Side-chain replacements in a minibinder against a Pseudoalteromonas N-acetyltransferase

This site asks a binder to cover hydrophobic side chains while accommodating the charges and exposed backbone beside them. Leucine, isoleucine and tyrosine lie among acidic and basic residues, on a surface made of helices, strands and loops. The target is an N-acetyltransferase from Pseudoalteromonas, possibly a single domain of it, and the binder is a 76-residue protein with three helices.

Target sequence: MSVLRPRAVFEEYEDGTFKLVMLEPSVALQDYEVVMRNQVRLRAFFKGIMNWPKADMTLAENTASLAHHQSEFEQREAFAFSVFKVPSGACIGSVYIDPSRSIEFDCELYFWLDEKELQLEQQLANTLCDWLLKEWGLSRVALVGRQIPLSDWLRDIKAQSLVYLS

Starting binder: MTKEEAKERYKRKFREWMKRIDEADDDDDDAEELLFAAKQLKREYDRFEDEFGEDDEELRFIANWLIAYMRQQRRR

A model of the two together, with the target as the first chain:
């Protein structure tokens, strides 16, 4: 319930708008460029979730981070993807499917898109939830900081965890 | 110590750690200490699995919680 337990794991997804590919070091330069041109907005969005990206993040640091995401994926600990826009192939963001810290959800879902693509965020959220349900068997998806305000989430997961583990 | 006693001691350590992160300021005054404690709790989980060899849902929930916390501190 609170453990990430997909029915199946997929390394790629594609539809008429998005292509998702397992996050790994071969895209490090493209990923670094889209991250750093969006860094102020990303730091604001992820504040309270993670301290990322730091203002002086280097390409080498980003490359190492991508290698770590790939290792987590291969060990089925967490599943991160690059997002590419179809048909251009432009790298426009990332998706993170994390273990849930709440017994009420199957996973925590985080994503971001390049500033020029923000109009696609609701479409991406719908696409991901449908894909996770139909193919991964993950029906209870927590969109933290989007559908669930972050302060409510943090309060609730702490309280629930203490009761569950009593 | 029995498996049951070891599990209850571990769960108690995790609950105490949870209270500490709940009480910490947003400015991360204790961030390094809390991260170190999370890493130690995760290592203890790994040793628990090696010693007792059991797929335990509550302990896995704790491990996933600790992994999520450490990932947040690592800066993706």
């Amino acid at each position: 319930m609170s453990v990430l337990r997909p029915r199946a794991v997929f390394e790629e997804y594609e539809d008429g708008t998005f292509k998702l590919v397992m996050l790994e070091p071969s895209v490090a330069l493209q990923d670094y460029e889209v991250v750093m041109r969006n860094q102020v907005r990303l730091r604001a969005f992820f504040k309270g979730i993670m301290n990322w990206p730091k203002a002086d993040m280097t390409l080498a640091e980003n490359t190492a981070s991508l290698a770590h995401h790939q290792s987590e994926f291969e060990q089925r600990e967490a599943f991160a993807f690059s997002v590419f826009k179809v048909p251009s192939g432009a790298c426009i963001g990332s998706v993170y499917i994390d273990p849930s810290r709440s017994i009420e959800f199957d996973c925590e879902l985080y994503f971001w898109l390049d500033e020029k693509e923000l109009q696609l965020e609701q479409q991406l959220a719908n696409t991901l939830c449908d894909w996770l349900l139909k193919e991964w068997g993950l029906s209870r998806v927590a969109l933290v900081g989007r559908q669930i305000p972050l302060s409510d989430w943090l309060r609730d997961i702490k309280a629930q965890s203490l009761v569950y583990l009593s | 110590m029995t498996k049951e006693e070891a599990k209850e001691r571990y769960k108690r350590k995790f609950r105490e750690w949870m209270k500490r992160i709940d009480e910490a300021d947003d400015d991360d005054d204790d961030a390094e200490e809390l991260l170190f404690a999370a890493k130690q709790l995760k290592r203890e989980y790994d040793r628990f699995e090696d010693e007792f060899g059991e797929d335990d849902e509550e302990l896995r929930f704790i491990a996933n919680w600790l992994i999520a916390y450490m990932r947040q501190q690592r800066r993706r």

All structures and outcomes here are computed, so statements about binding describe a predicted interface that no experiment has tested. Each variant is made from the best design so far, the incumbent, and compared with it.

The first variant, p.Phe61Ala, ranks far worse than the starting design. Phe61, on the binder's third helix, lies against target Arg101, Ile103, Ser161, Tyr164 and Leu165. With alanine, the model finds no reliable placement for the binder. A methyl group probably leaves too much of this space between loop and helix empty.

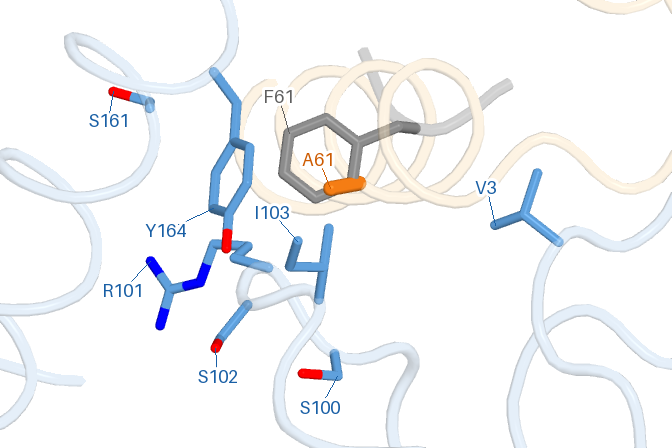
The site of p.Phe61Ala near target Arg101, Ile103, Ser161 and Tyr164, with the old side chain gray, the new one orange and target residues blue. Here and below, any dashes link polar atoms that lie close in one sampled model; the discussion ignores those that don't recur across predictions.

The replacement p.Glu58Phe, in the same helix, is disfavored by the calculation. Phenylalanine touches target Tyr164 and Leu165 just as glutamate does, but binder Arg15, Met18 and Phe61 lose contact with target Leu162, Lys158 and Leu165, respectively. The bulky ring may disturb its neighbors' fit without gaining a new partner.

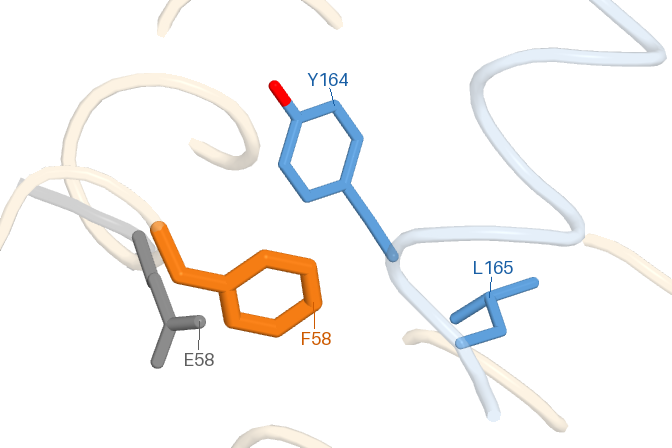
Position 58 in p.Glu58Phe, beside target Tyr164 and Leu165.

With p.Ile21His, predicted binding is essentially unchanged. Ile21, on the first helix, only grazes target Lys158, and histidine makes no lasting contact. Some other contacts shift, but the position appears peripheral.

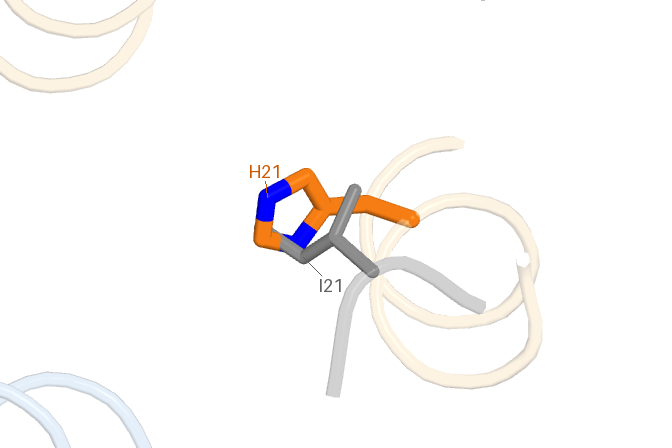
The p.Ile21His replacement, with no target residue near enough to draw.

Variant p.Lys11Val ranks about level with the incumbent. Lys11, also on the first helix, rests against target Leu165, a contact the shorter valine does not hold. Elsewhere, binder Lys42 gains a salt bridge to target Glu77 and binder Trp65 loses its hydrogen bond to target Ser161, so gains and losses may cancel.

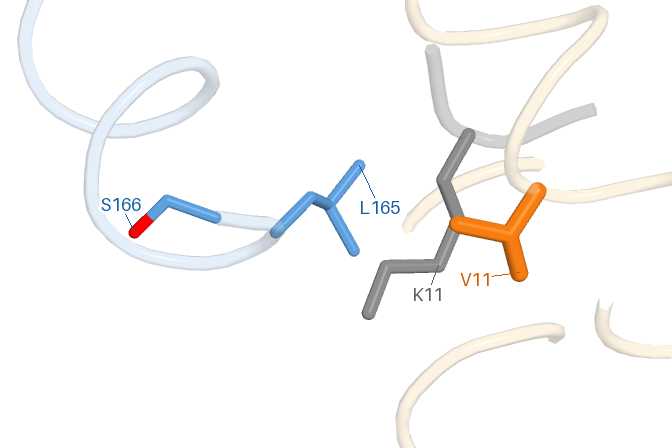
Target Leu165 and Ser166 alongside p.Lys11Val.

By the model, p.Met18Lys is about as likely to bind as the incumbent. Methionine at this first-helix position leans on target Lys158, whereas lysine hydrogen-bonds to target Ser161. Binder Trp65 loses its own bond to that serine, suggesting an exchange of partners with little net benefit.

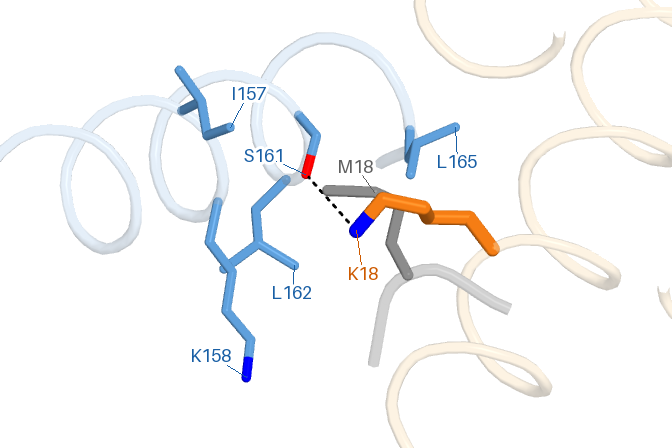
The surroundings of p.Met18Lys, including target Lys158, Ser161 and Leu162.

At the binder's C-terminus, p.Arg76Pro leaves the score about where it is. Arginine lies against target Trp52, His69 and Tyr96 and hydrogen-bonds through its backbone to target Ser65. Proline merely brushes Trp52 and Ser65. The terminal contacts look extensive, but they seem to contribute little.

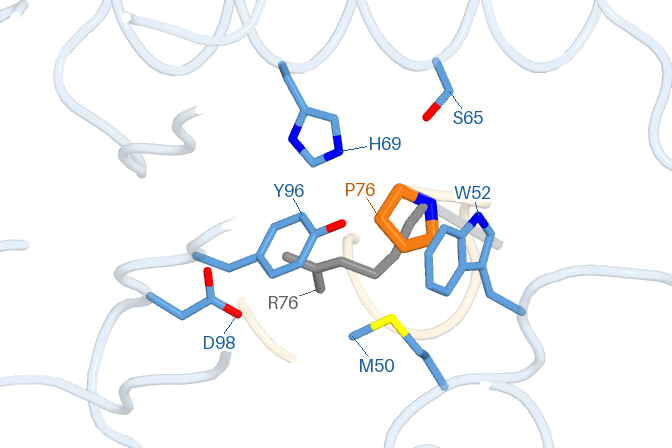
A view of p.Arg76Pro with target Trp52, Ser65, His69 and Tyr96.

Predicted binding is reduced by p.Ala68Glu. Ala68, on the third helix, sits against target Arg101. Glutamate keeps that contact and reaches target Met1, but brings its negative charge close to target Asp98 and Glu108. Repulsion from these acids plausibly outweighs any attraction to the arginine.

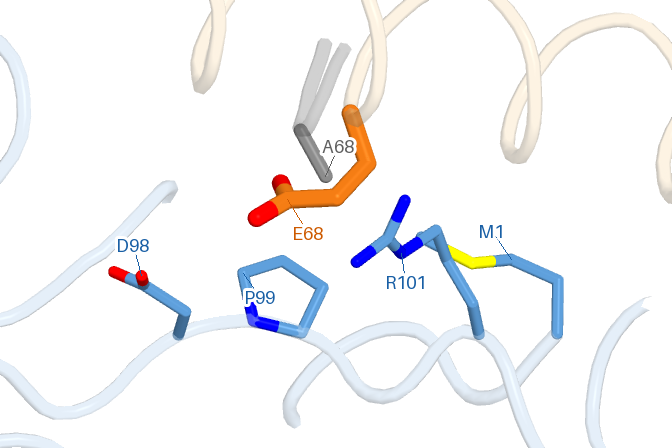
Target Met1, Asp98, Pro99 and Arg101 around p.Ala68Glu.

Variant p.Phe61Asn is far inferior by the score. The phenyl ring's contacts with the target's loop and helix give way to a complex that cannot be modelled with confidence. Like alanine, asparagine is smaller and lacks a ring, and its polar amide evidently does not compensate.

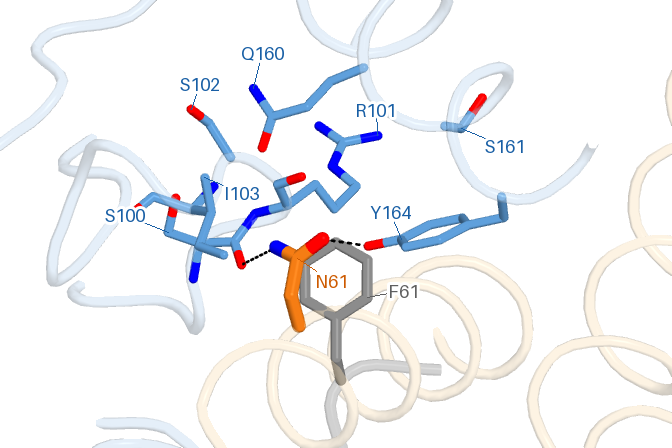
The p.Phe61Asn site among target Arg101, Ile103, Ser161 and Tyr164.

The calculation is indifferent to p.Ala68Pro. Alanine's contact with target Arg101 becomes a glancing touch on target Asp98, Pro99 and Arg101, and contacts toward the binder's C-terminus rearrange. Proline usually strains a helix, and the contacts do not explain its tolerance here, although it does avoid adding an acid.

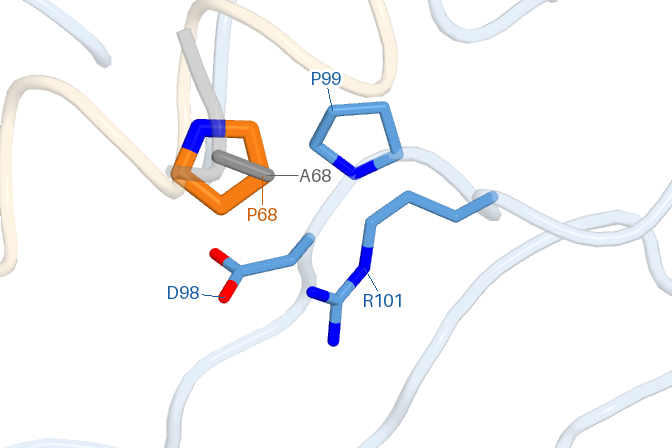
Position 68 in p.Ala68Pro, facing target Asp98, Pro99 and Arg101.

For p.Ile62Val, the ranking holds roughly steady. Both branched hydrophobic side chains reach target Leu165 from the third helix, so isoleucine's extra carbon appears dispensable.

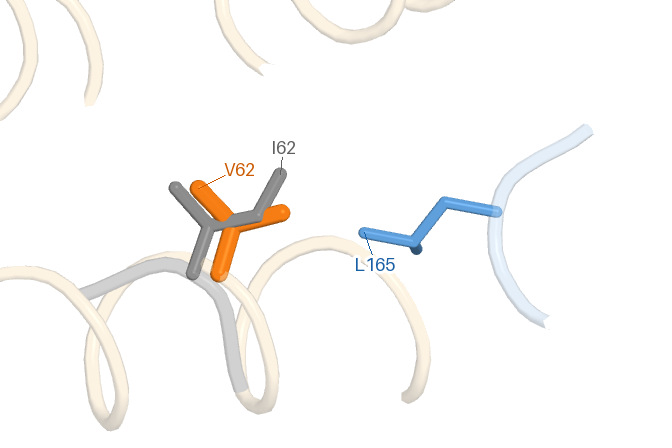
The p.Ile62Val replacement next to target Leu165.

Variant p.Glu58Gln is superior by the score and becomes the incumbent. Glutamine retains glutamate's contacts with target Tyr164 and Leu165 and adds a hydrogen bond to the Tyr164 backbone. Its amide can donate to a carbonyl oxygen, which neither a charged glutamate nor phenylalanine can do. That bond, perhaps helped by removal of the charge, is the likely source of the gain.

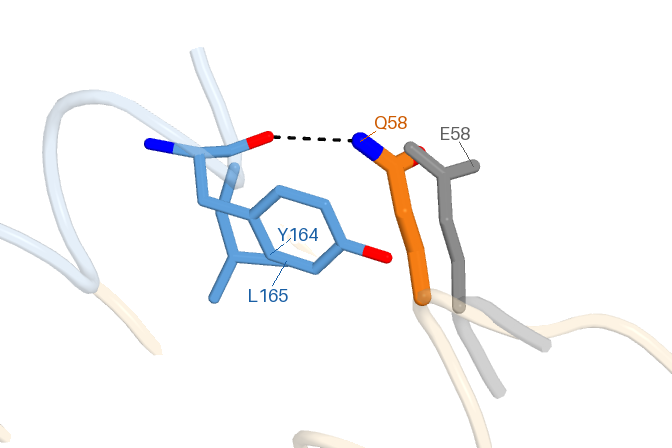
Target Tyr164 and Leu165 with p.Glu58Gln.

Added to this new incumbent, p.Phe61His improves predicted binding and is carried forward. Histidine keeps the phenyl ring's contacts with target Arg101, Ile103, Tyr164 and Leu165, trades target Ser2 for Ser102, and hydrogen-bonds to target Ser161. Binder Met18 also reaches target Leu162, and binder Asp55 pairs with target Arg5. Given the alanine and asparagine results, the site seems to need a ring, with polarity helping once that shape is supplied.

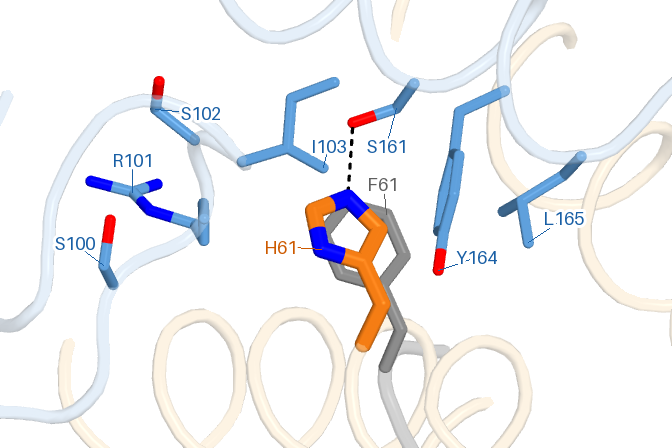
The p.Phe61His site, bordered by target Arg101, Ser102, Ile103, Ser161, Tyr164 and Leu165.

By the model, p.Lys11Leu is far less likely to bind, and the incumbent stays. Lys11 touches target Leu165, but with leucine no dependable binding arrangement emerges. The contacts do not explain so large a drop. Valine gives up the same contact without penalty, although in the starting design, so the cause could be leucine's shape or the changed background.

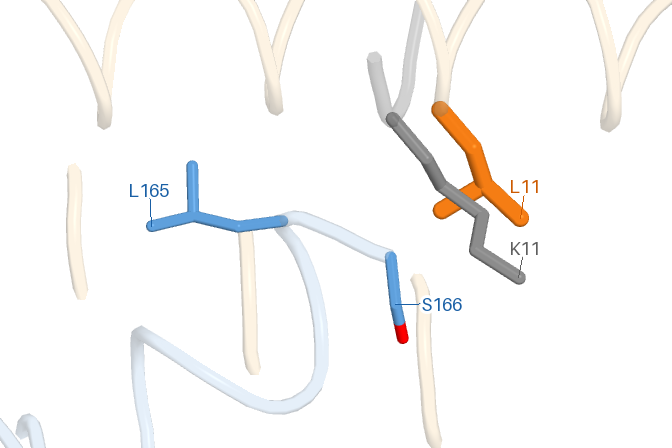
Position 11 in p.Lys11Leu, near target Leu165 and Ser166.

Variant p.Ala68Thr ranks better and takes over as the incumbent. Threonine preserves alanine's contact with target Arg101, reaches target Asp98 and hydrogen-bonds to the backbone of target Pro99. Nearby, binder Gln72 exchanges a hydrogen bond to the target's Ile49 backbone for bonds to target Arg101 and Tyr110. A small, neutral hydroxyl group probably satisfies this polar spot without glutamate's repulsion.

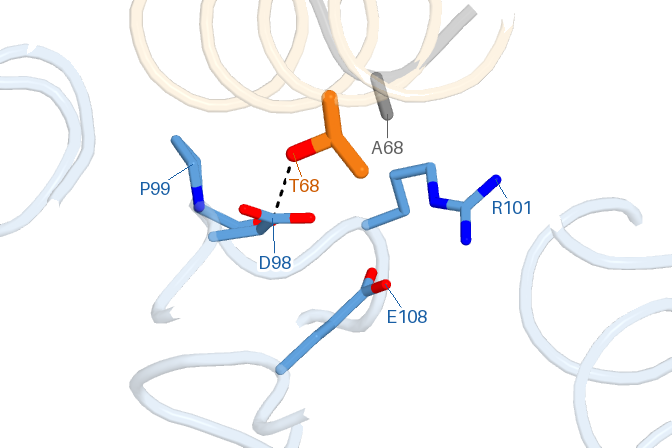
Target Asp98, Pro99, Arg101 and Glu108 around p.Ala68Thr.

Predicted binding is little altered by p.Arg15Leu. From the first helix, arginine touches target Leu162, Leu165 and Ser166 and hydrogen-bonds to the Leu165 backbone. Leucine keeps only the contacts with the target leucines, which suggests that nonpolar contact is sufficient here.

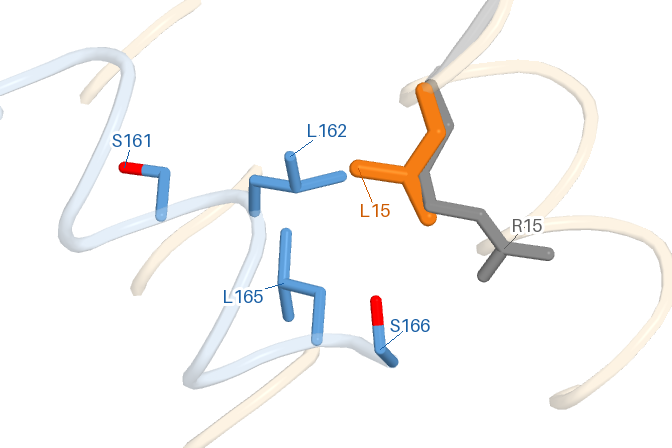
The p.Arg15Leu replacement beside target Leu162, Leu165 and Ser166.

The score is similarly unmoved by p.Arg76Gln. In this incumbent, the terminal arginine has no persistent contact with the target, while glutamine touches target Asn51. As with proline, the identity of the binder's last residue seems to matter little.

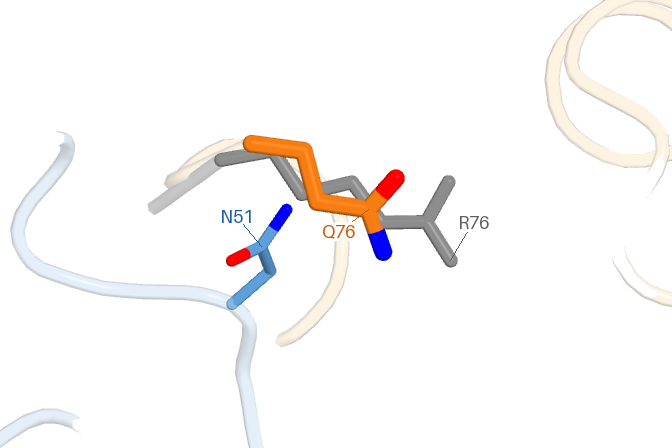
Target Asn51 next to p.Arg76Gln.

Variant p.Met70Lys ranks on a par with the incumbent and is not retained. Neither side chain engages the target consistently from this third-helix position. Binder Arg74 loses its hydrogen bond to target His68, at no evident cost.

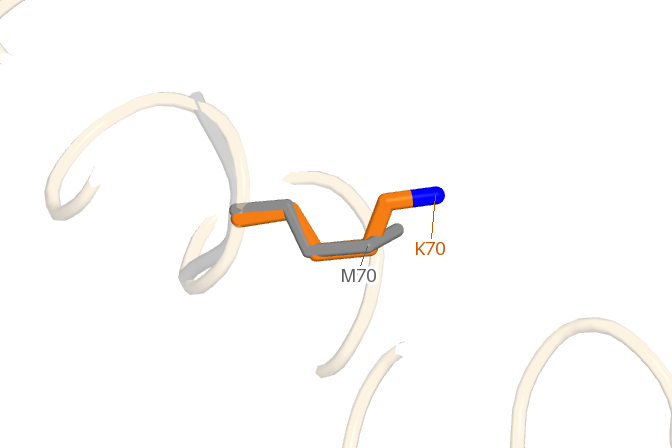
The p.Met70Lys site, where no target residue lies close enough to be shown.

The best design overall is p.Glu58Gln/p.Phe61His/p.Ala68Thr. It ranks far better than the starting design, and its interface is predicted with confidence.

Final binder: MTKEEAKERYKRKFREWMKRIDEADDDDDDAEELLFAAKQLKREYDRFEDEFGEDDEQLRHIANWLITYMRQQRRR

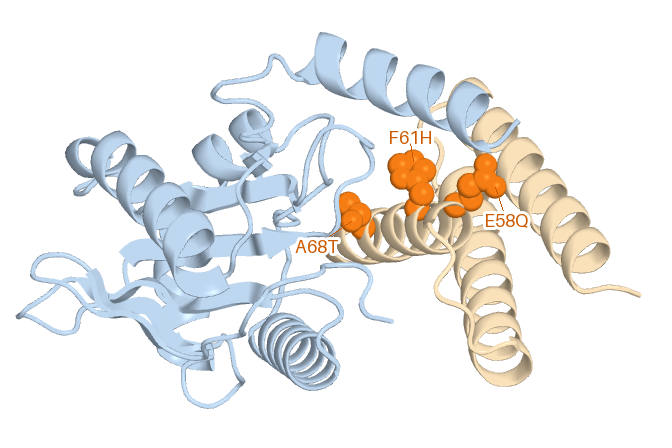
The whole final complex, with the target pale blue, the binder pale orange and side chains that differ from the start as orange spheres.

The predictions favor a binder whose third helix spans the target's Asp98 to Ile103 segment and its Ile157 to Leu165 helix, using neutral side chains that combine close fit with hydrogen bonding. Binder position 61 appears to need a ring, with histidine preferred for its bond to target Ser161. Position 58 favors an amide that reaches the target's Tyr164 backbone, and position 68 a small hydroxyl-bearing residue that reaches the Pro99 backbone.

Around this core, the modelled interface has binder Phe14, Arg15, Met18 and Ile62 covering the target's Leu162 and Leu165 patch, and binder Trp65 against target Arg101, Ile157 and Ser161. Salt bridges join binder Asp22 to target Lys158, binder Lys42 to target Glu77, and binder Arg71 and Arg74 to target Glu72. Phe14, Trp65 and these charged residues are never replaced, so their individual value is untested. Binder positions 15, 18, 21, 62, 70 and 76 tolerate the replacements tried.

The calculation disfavors small, ringless side chains at binder position 61, phenylalanine at 58, and an acid at 68 near target Asp98 and Glu108. Leucine at binder position 11 is also best avoided in this background, although the reason remains unclear.